# Nanobody interface notes: DUF3572 domain-containing protein

One aspartate stands out on the target's binding face: a negative charge on a surface otherwise built largely from small and greasy helical side chains. The target is a DUF3572 domain-containing protein, and the binder is a nanobody. Both the structures and the direction of every binding change described here were computed; none was confirmed by measurement.

Target sequence: MRQDEAEVIGVQALGWIAAKDDLLDVFMGSSGVGLDMMRENAQDPEFLASVLDFLCLDDAWVTEFCESHDLPTDRPMRARQALPGGQQVHWT

Starting binder sequence: QVQLQESGGGLVQAGGSLRLSCAASGNIDGNWWMGWYRQAPGKEREFVAGILLPYPEYADSVKGRFTISRDNAKNTVYLQMNSLKPEDTAVYYCAALDFRTFIRYWGQGTQVTVSS

This is the structural model for those sequences.
């Protein structure tokens, strides 16, 4: 999956969460509102990665999101892997 | 300090069309989520459509009939409502969300009435 495709899925997931008051509250608590993220906005790939990490915590959320967007249920995790921090890289 | 002003509601016959507008004042841009909710008498408020950047989302009940769009230069979101049905009758509320503060802002609501 290309990173630009993964960013689209990340933005769609963020918008899906934002539409659901209860889920938005849970995301706010898990994201650590007020953390020193460089930019917490829809155009920041690191922020979008955190959105997909959150979505993927619960199989029911993944299923509902994918059904509403006509996506295979493996797409959110594949998108996460194409965003920053999706693969661990060790430097020595 | 964001204020939302809705316009474009009214009375329309079934099968007709309306376009709602929501103008936002303050420091708002494409990074903010904007959307529409509606509440019919005796029912809970329900999501209608939302947009984040150019990517829209719709409730199943309005897919294919409603289109959300956004003019970032005017900080305005639109809801084009086509093929209106009596069950679309409700007060429509504009909403905006800043992901840095998680503060959600609401407009005052605009009445849409669809007569059969």
């Amino acid at each position: 999956m290309r990173q630009d495709e993964a960013e689209v899925i990340g933005v769609q997931a963020l918008g899906w969460i934002a539409a659901k008051d209860d889920l938005l509250d849970v995301f706010m608590g898990s994201s650590g509102v007020g953390l020193d993220m460089m930019r917490e906005n829809a155009q920041d790939p690191e922020f979008l990665a955190s959105v997909l990490d959150f979505l993927c915590l619960d199989d029911a959320w993944v299923t509902e999101f994918c059904e509403s967007h006509d996506l295979p249920t493996d797409r959110p995790m594949r998108a996460r892997q194409a965003l920053p921090g999706g693969q661990q890289v060790h430097w020595t | 300090q964001v204020q939302l002003q809705e316009s474009g509601g009214g009375l329309v016959q079934a099968g007709g069309s309306l376009r709602l507008s929501c103008a936002a004042s303050g420091n708002i841009d494409g990074n903010w989520w904007m959307g529409w909710y509606r509440q019919a008498p005796g029912k809970e408020r329900e999501f209608v459509a939302g947009i984040l950047l150019p990517y829209p989302e719709y409730a199943d009940s309005v897919k294919g009939r409603f289109t959300i769009s956004r003019d970032n230069a005017k900080n305005t979101v639109y809801l084009q409502m086509n093929s209106l049905k009596p069950e679309d009758t409700a007060v429509y509320y504009c909403a905006a969300l800043d992901f840095r503060t998680f503060i959600r802002y609401w407009g005052q609501g605009t009445q849409v009435t669809v007569s059969s």

Binder residues are numbered sequentially along the chain shown, not by an antibody scheme.

The aspartate is D21 of the target, and in the starting model the binder's R104, in CDR3, formed a salt bridge with it. Around that charge the contacts were mostly hydrophobic. Binder F102 sat among target L24, F27, M28 and V33. Binder W33, in CDR1, covered target G15, A18 and A19. In CDR2, binder L52 touched target V11, L14 and A42, while binder E57 hydrogen-bonded to the backbone of target W16 and lay against H69. Binder F99, in CDR3, reached target L14, A18 and F47.

## 1. Trial 1: L52I

When L52I was introduced into the working design, predicted binding to the target weakened. Position 52 is in CDR2, where the original leucine touched target V11, L14 and A42. The isoleucine kept V11 and L14 but exchanged A42 for G15. Nearby, binder F99 exchanged target F47 for A42. Both side chains are greasy and similar in size, so these small shifts do not clearly explain the loss. L52 was kept.

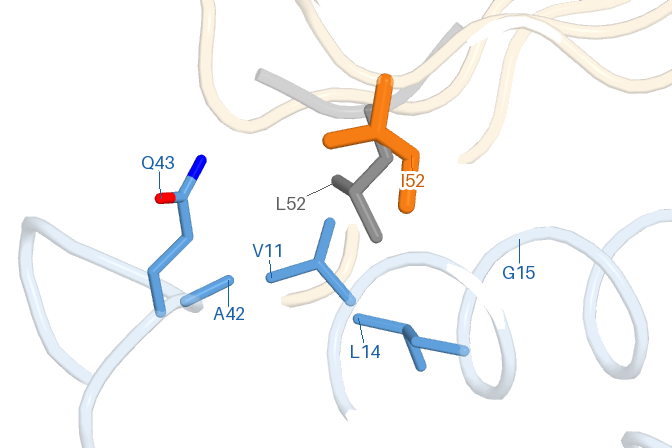
Close-up of L52I, old side chain gray, new one orange and target residues blue, with V11, L14, G15, A42 and Q43 drawn. Here and below, any dashes link polar atoms that lie close in one sampled model; the text goes by what most predictions agree on, which may be fewer bonds.

## 2. Trial 2: N31M, L52E, Y55G, F102M

The variant carrying N31M, L52E, Y55G and F102M looked like a far worse binder than the working design, by prediction. Before the change, binder N31 touched target N41, L52 covered V11, L14 and A42, Y55 lay on V8 and V11, and F102 filled the pocket formed by L24, F27, M28 and V33. The modelling gave no dependable placement for the variant, so its new contacts cannot be read. A charge at 52 and the loss of two aromatic rings may all have hurt, but the trial cannot separate them. None of the four was carried forward.

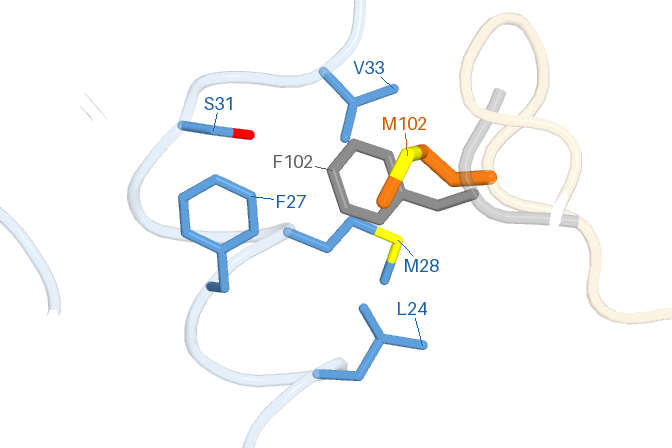
Close-up of F102M, laid onto the earlier design's pose, with target residues L24, F27, M28, S31 and V33 drawn.

## 3. Trial 3: E57I

Predicted binding verdict for E57I in the binder: much worsened. E57, in CDR2, had hydrogen-bonded to the backbone of target W16 while lying against W16 and H69. The isoleucine stayed against both residues but lost the hydrogen bond, which a purely hydrocarbon side chain cannot make. That missing polar contact is the likeliest reason for the drop. Elsewhere, binder L52 let go of target A42 and F99 let go of F47, while Y37 gained a hydrogen bond to the backbone of A18. E57 stayed.

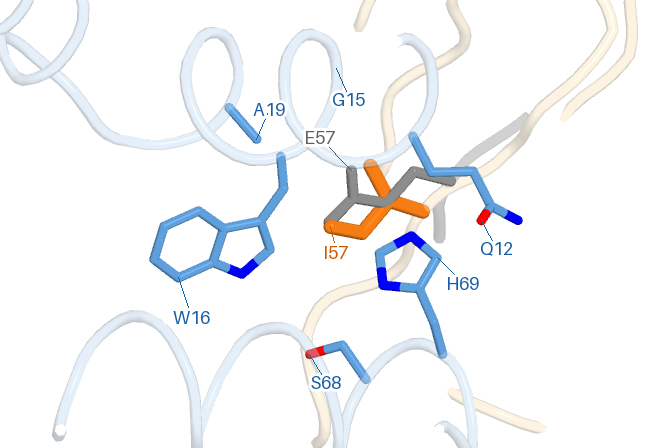
Close-up of E57I, with target residues Q12, G15, W16, A19, S68 and H69 drawn.

## 4. Trial 4: W33H, L53W, Y55M, L97V

In the event of W33H, L53W, Y55M and L97V together, affinity for the target would probably decrease, according to the prediction. Binder W33 had covered target G15, A18 and A19; H33 kept only A18. L53 had lain on V11, A42 and Q43, whereas W53 was left with a hydrogen bond from its own backbone to Q43. At 55, the methionine touched V11 and Q12 in place of V8 and V11. V97 lost the steady contact that leucine had made with A18 and L24. The overall loss of greasy contact fits the result, though no single substitution can be blamed. The working design did not change.

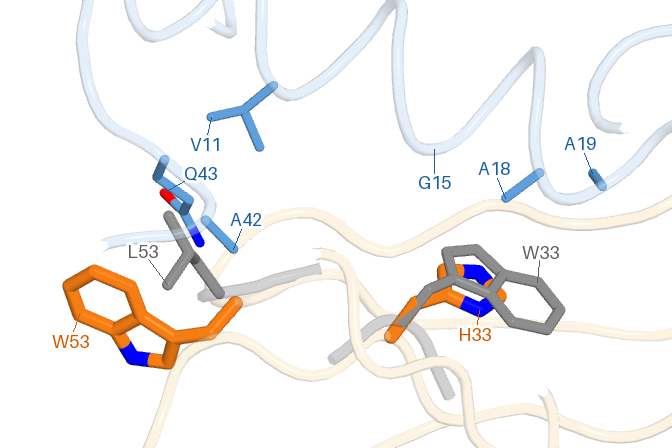
Close-up of W33H and L53W, with target residues V11, G15, A18, A19, A42 and Q43 drawn.

## 5. Trial 5: L52Y

Entry for L52Y: relative to the working design, predicted binding persisted about unchanged. The tyrosine held target V11 and L14 and touched G15 where leucine had touched A42. Two neighboring contacts disappeared, binder N31 with target N41 and binder F99 with target F47. One possible reading is that the larger aromatic surface was offset by the cost of placing a polar hydroxyl in a greasy area. With no predicted gain, L52 remained.

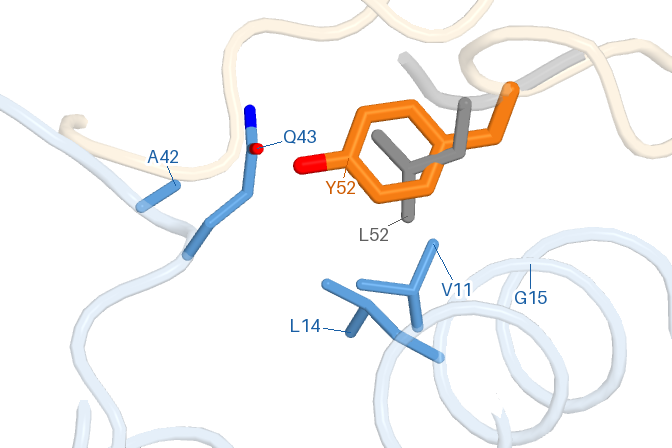
Close-up of L52Y, with target residues V11, L14, G15, A42 and Q43 drawn.

## 6. Trial 6: L52P

When L52P was introduced into the working design, predicted binding to the target weakened greatly. Leucine had been resting on target V11, L14 and A42. With proline there, the model could not settle on a trustworthy arrangement, so no replacement contacts can be described. Proline is rigid and restricts the backbone, which may have disturbed the CDR2 loop as well as removing the leucine side chain. L52 was retained.

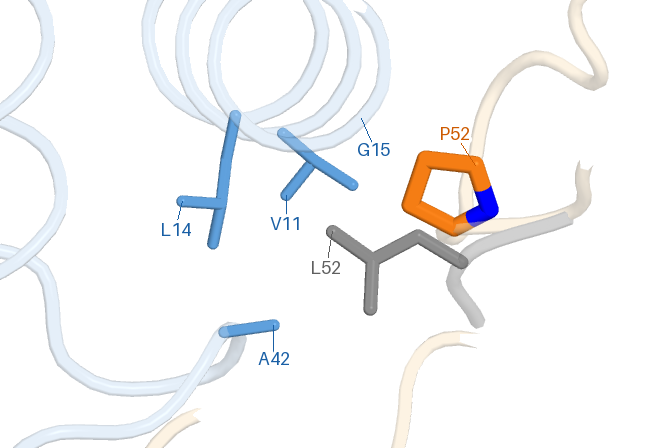
Close-up of L52P, laid onto the earlier design's pose, with target residues V11, L14, G15 and A42 drawn.

## 7. Trial 7: L52F

The L52F variant looked like a better binder than the working design, by prediction. F52 stayed on target V11 and L14 but gave up A42. Other binder residues took up A42 instead: N31 hydrogen-bonded to its backbone and lay against it, and F99 touched it too. There were losses as well: N31 left N41, W33 left G15, and Y37 lost its hydrogen bond to the backbone of A19. A large, fully nonpolar ring probably suited the greasy patch at V11 and L14. F52 was carried forward into the working design.

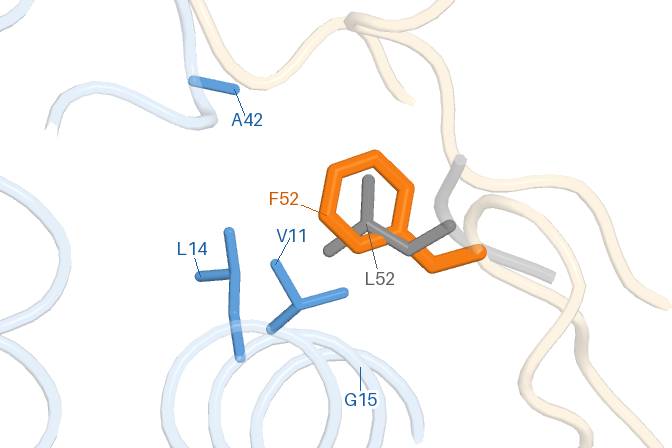
Close-up of L52F, with target residues V11, L14, G15 and A42 drawn.

## 8. Trial 8: W33F

Predicted binding verdict for W33F in the binder: improved. W33, in CDR1, had been touching target A18 and A19; the phenylalanine touched both and G15 as well. Binder E57 gained contact with target G15 and A19, and binder R100 with E40. Phenylalanine is smaller than tryptophan but still aromatic and greasy, so it may have fitted more closely against these very small residues. F33 joined F52 in the working design.

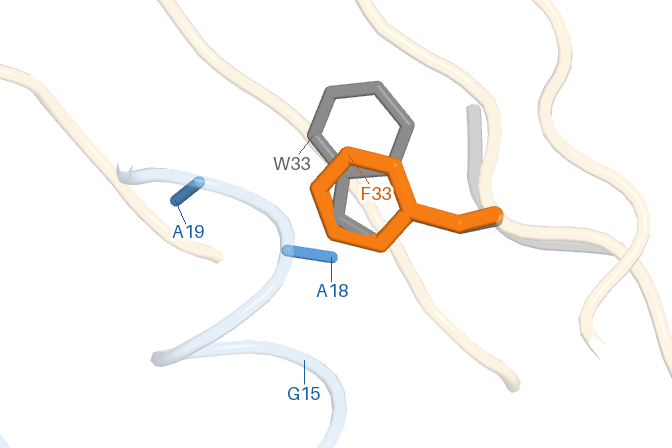
Close-up of W33F, with target residues G15, A18 and A19 drawn.

## 9. Trial 9: F33I, Y55Q, F102V, R104K

In the event of F33I, Y55Q, F102V and R104K together, affinity for the target would probably decrease sharply, according to the prediction. Beforehand, binder F33 covered target G15, A18 and A19, Y55 lay on V8, V11 and Q12, F102 on L24, F27 and M28, and R104 was salt-bridged to D21. The variant had no reliable modelled pose to compare. Lysine keeps the positive charge, but the other three substitutions each removed an aromatic ring, which may have cost much of the greasy contact. Their separate effects remain unknown, and all four were dropped.

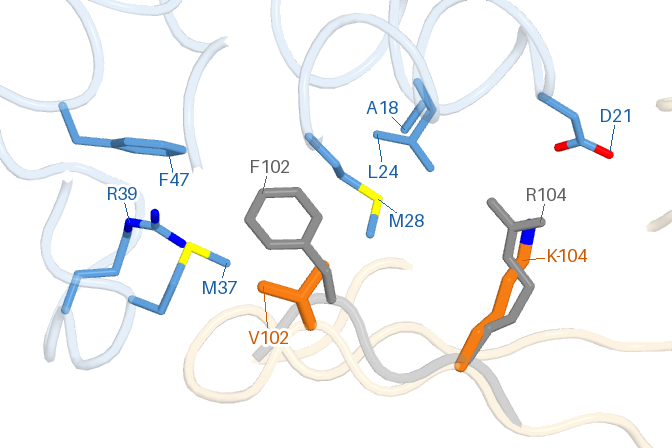
Close-up of F102V and R104K, laid onto the earlier design's pose, with target residues A18, D21, L24, M28, M37, R39 and F47 drawn.

## 10. Trial 10: G30S

Entry for G30S: relative to the working design, predicted binding persisted about unchanged. Position 30, in CDR1, sat at the margin of the interface, where glycine made only a faint contact with target Q43. Serine did the same. The one listed difference was the loss of contact between binder Y37 and target D21. A small polar side chain at such a lightly used spot would be expected to matter little. G30 was kept at this point.

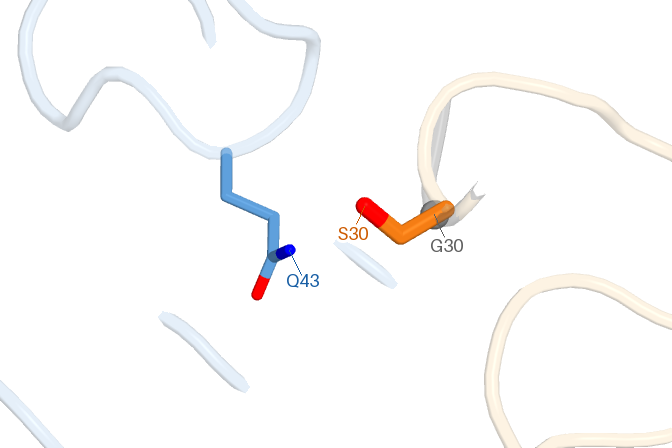
Close-up of G30S, with target residue Q43 drawn.

## 11. Trial 11: F52D

When F52D was introduced into the working design, predicted binding to the target weakened greatly. F52 had been lying on target V11 and L14. The aspartate variant produced no pose firm enough to interpret. Even so, the chemistry offers a plausible reason: a negative charge gains nothing from two greasy side chains and pays a price for being buried beside them. F52 stayed.

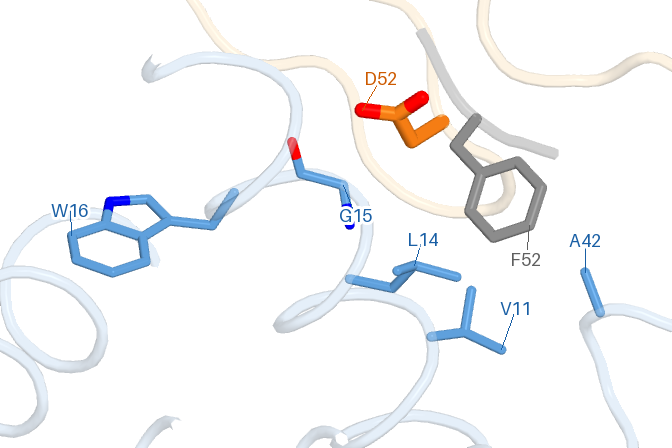
Close-up of F52D, laid onto the earlier design's pose, with target residues V11, L14, G15, W16 and A42 drawn.

## 12. Trial 12: G30S, W32Y, F99L, I103T

The variant carrying G30S, W32Y, F99L and I103T looked like a better binder than the working design, by prediction. At 99, in CDR3, phenylalanine had touched target L14, A18 and A42, with a hydrogen bond from its backbone to R39; leucine touched only L14. Meanwhile binder F52 gained target G15 and R100 gained N41, while Y37 lost its hydrogen bond and contact with D21. S30 again only grazed Q43, and positions 32 and 103 had no steady target contact before or after. The contacts do not account for the gain, and it cannot be assigned to any one substitution. All four were carried forward.

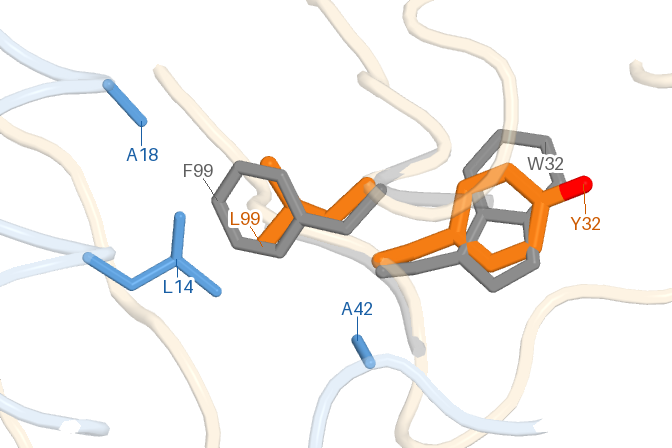
Close-up of F99L and W32Y, with target residues L14, A18 and A42 drawn.

## 13. Trial 13: F33I, L97R, T101I, F102L

Predicted binding verdict for F33I, L97R, T101I and F102L together in the binder: much worsened. F33 had covered target G15, A18 and A19, and F102 had filled the pocket of L24, F27, M28 and V33. L97 had only light contact with A18 and L24, and T101 had none that was steady. No convincing placement emerged for the variant. Losing two aromatic rings and bringing a positive charge near greasy residues could each have contributed, but the trial does not divide the blame. The working design was left as it was.

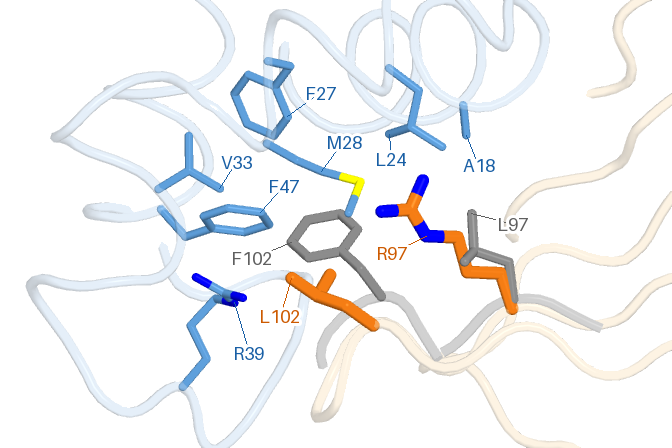
Close-up of F102L and L97R, laid onto the earlier design's pose, with target residues A18, L24, F27, M28, V33, R39 and F47 drawn.

## 14. Trial 14: L99I

In the event of L99I, affinity for the target would probably decrease sharply, according to the prediction. This happened even though isoleucine touched more of the target: L14, as before, plus A42 and F47. Binder F52 also gained A42, while binder R100 lost N41. Leucine and isoleucine match in size and greasiness, so the contacts offer no convincing explanation. L99 was kept.

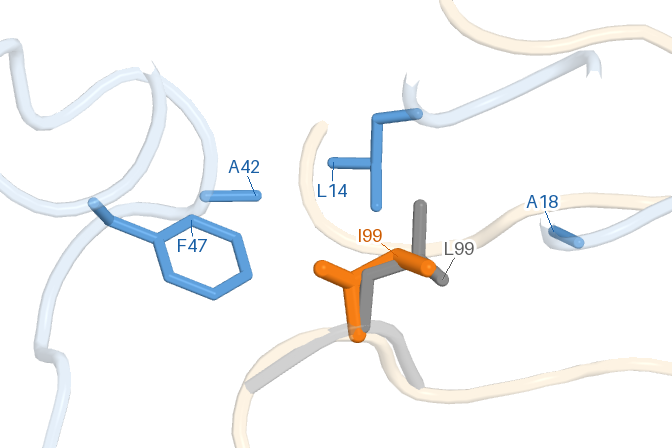
Close-up of L99I, with target residues L14, A18, A42 and F47 drawn.

## 15. Trial 15: R104D

Entry for R104D: relative to the working design, predicted binding deteriorated greatly. R104, in CDR3, had held a salt bridge with target D21. Aspartate reverses the charge, so two negative groups would face each other where opposite charges had paired. Repulsion is the likely reason for the loss, although the variant's own pose was too uncertain to show it. R104 remained.

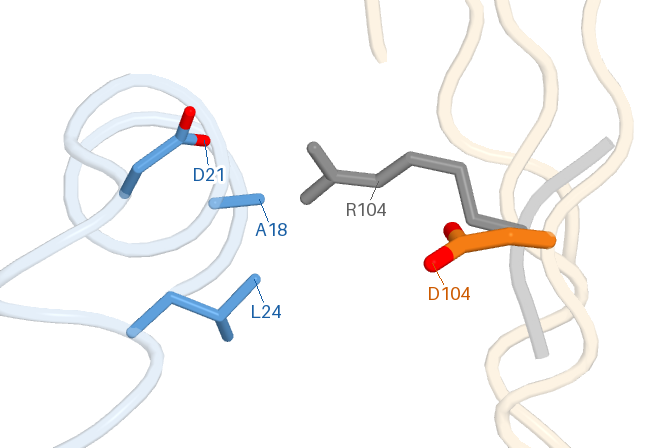
Close-up of R104D, laid onto the earlier design's pose, with target residues A18, D21 and L24 drawn.

## 16. Trial 16: F52G

When F52G was introduced into the working design, predicted binding to the target weakened greatly. F52 had been lying on target V11, L14 and G15. Glycine has no side chain with which to cover them, and the model found no arrangement it could support. Losing that greasy surface is the simplest explanation. F52 was retained.

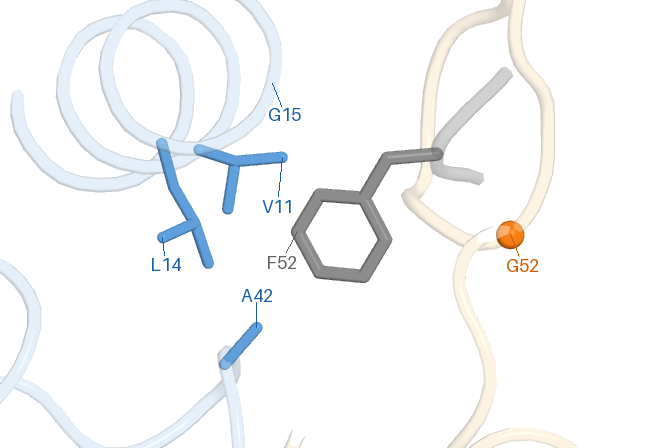
Close-up of F52G, with target residues V11, L14, G15 and A42 drawn.

## 17. Trial 17: L99Y

The L99Y variant looked like a far worse binder than the working design, by prediction. On contacts alone this was unexpected: the tyrosine touched target L14, A18 and A42 and hydrogen-bonded to the backbone of L14, where leucine had touched only L14. In exchange, binder F52 lost G15 and R100 lost N41. The bulkier, more polar side chain may have upset its surroundings, but the contacts do not settle the matter. L99 stayed in place.

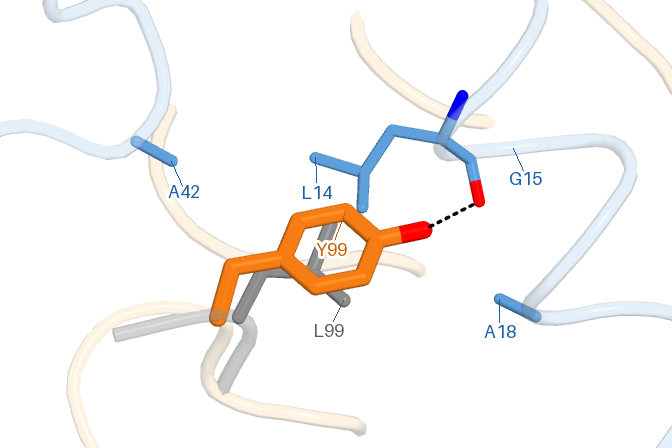
Close-up of L99Y, with target residues L14, G15, A18 and A42 drawn.

## The best design

The best design was the one reached in trial 12. It combined L52F, W33F, G30S, W32Y, F99L and I103T, and was predicted to bind far better than the starting nanobody.

Best binder sequence: QVQLQESGGGLVQAGGSLRLSCAASGNIDSNYFMGWYRQAPGKEREFVAGIFLPYPEYADSVKGRFTISRDNAKNTVYLQMNSLKPEDTAVYYCAALDLRTFTRYWGQGTQVTVSS

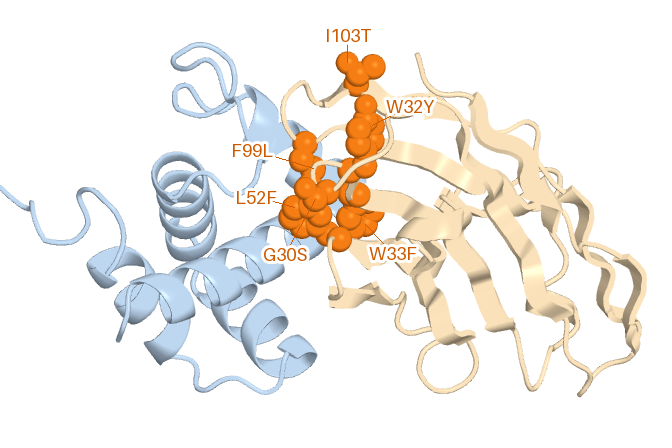
The whole final complex, target pale blue and binder pale orange, with the side chains that differ from the start as orange spheres.

## What this target wants from a binder

The predictions favored a greasy, largely aromatic surface with a few well-placed polar groups. Position 52 was the most thoroughly tested. Phenylalanine did best over target V11 and L14; tyrosine roughly matched the original leucine, and isoleucine was worse. Proline, aspartate and glycine were all far worse, so charge, rigidity and an absent side chain are best avoided there.

At 33, phenylalanine was favored over tryptophan against target G15, A18 and A19. Histidine and isoleucine appeared there only in losing combinations, so their own effects are unknown. F102 likewise seems worth keeping in the pocket of L24, F27, M28 and V33, but methionine, valine and leucine were never tried there alone.

Two polar positions had clearer support. R104 should keep its positive charge opposite target D21, since reversing it was predicted to be very costly; lysine was not tested by itself. E57 should stay polar near target W16 and H69, because isoleucine was far worse.

Position 99 calls for caution. Leucine is the choice to keep in the best design, where isoleucine and tyrosine were both far worse despite touching more of the target. Counting contacts would have misjudged both. Position 30 tolerated serine, and the benefit of trial 12 belongs to its four substitutions as a group until they are tested separately.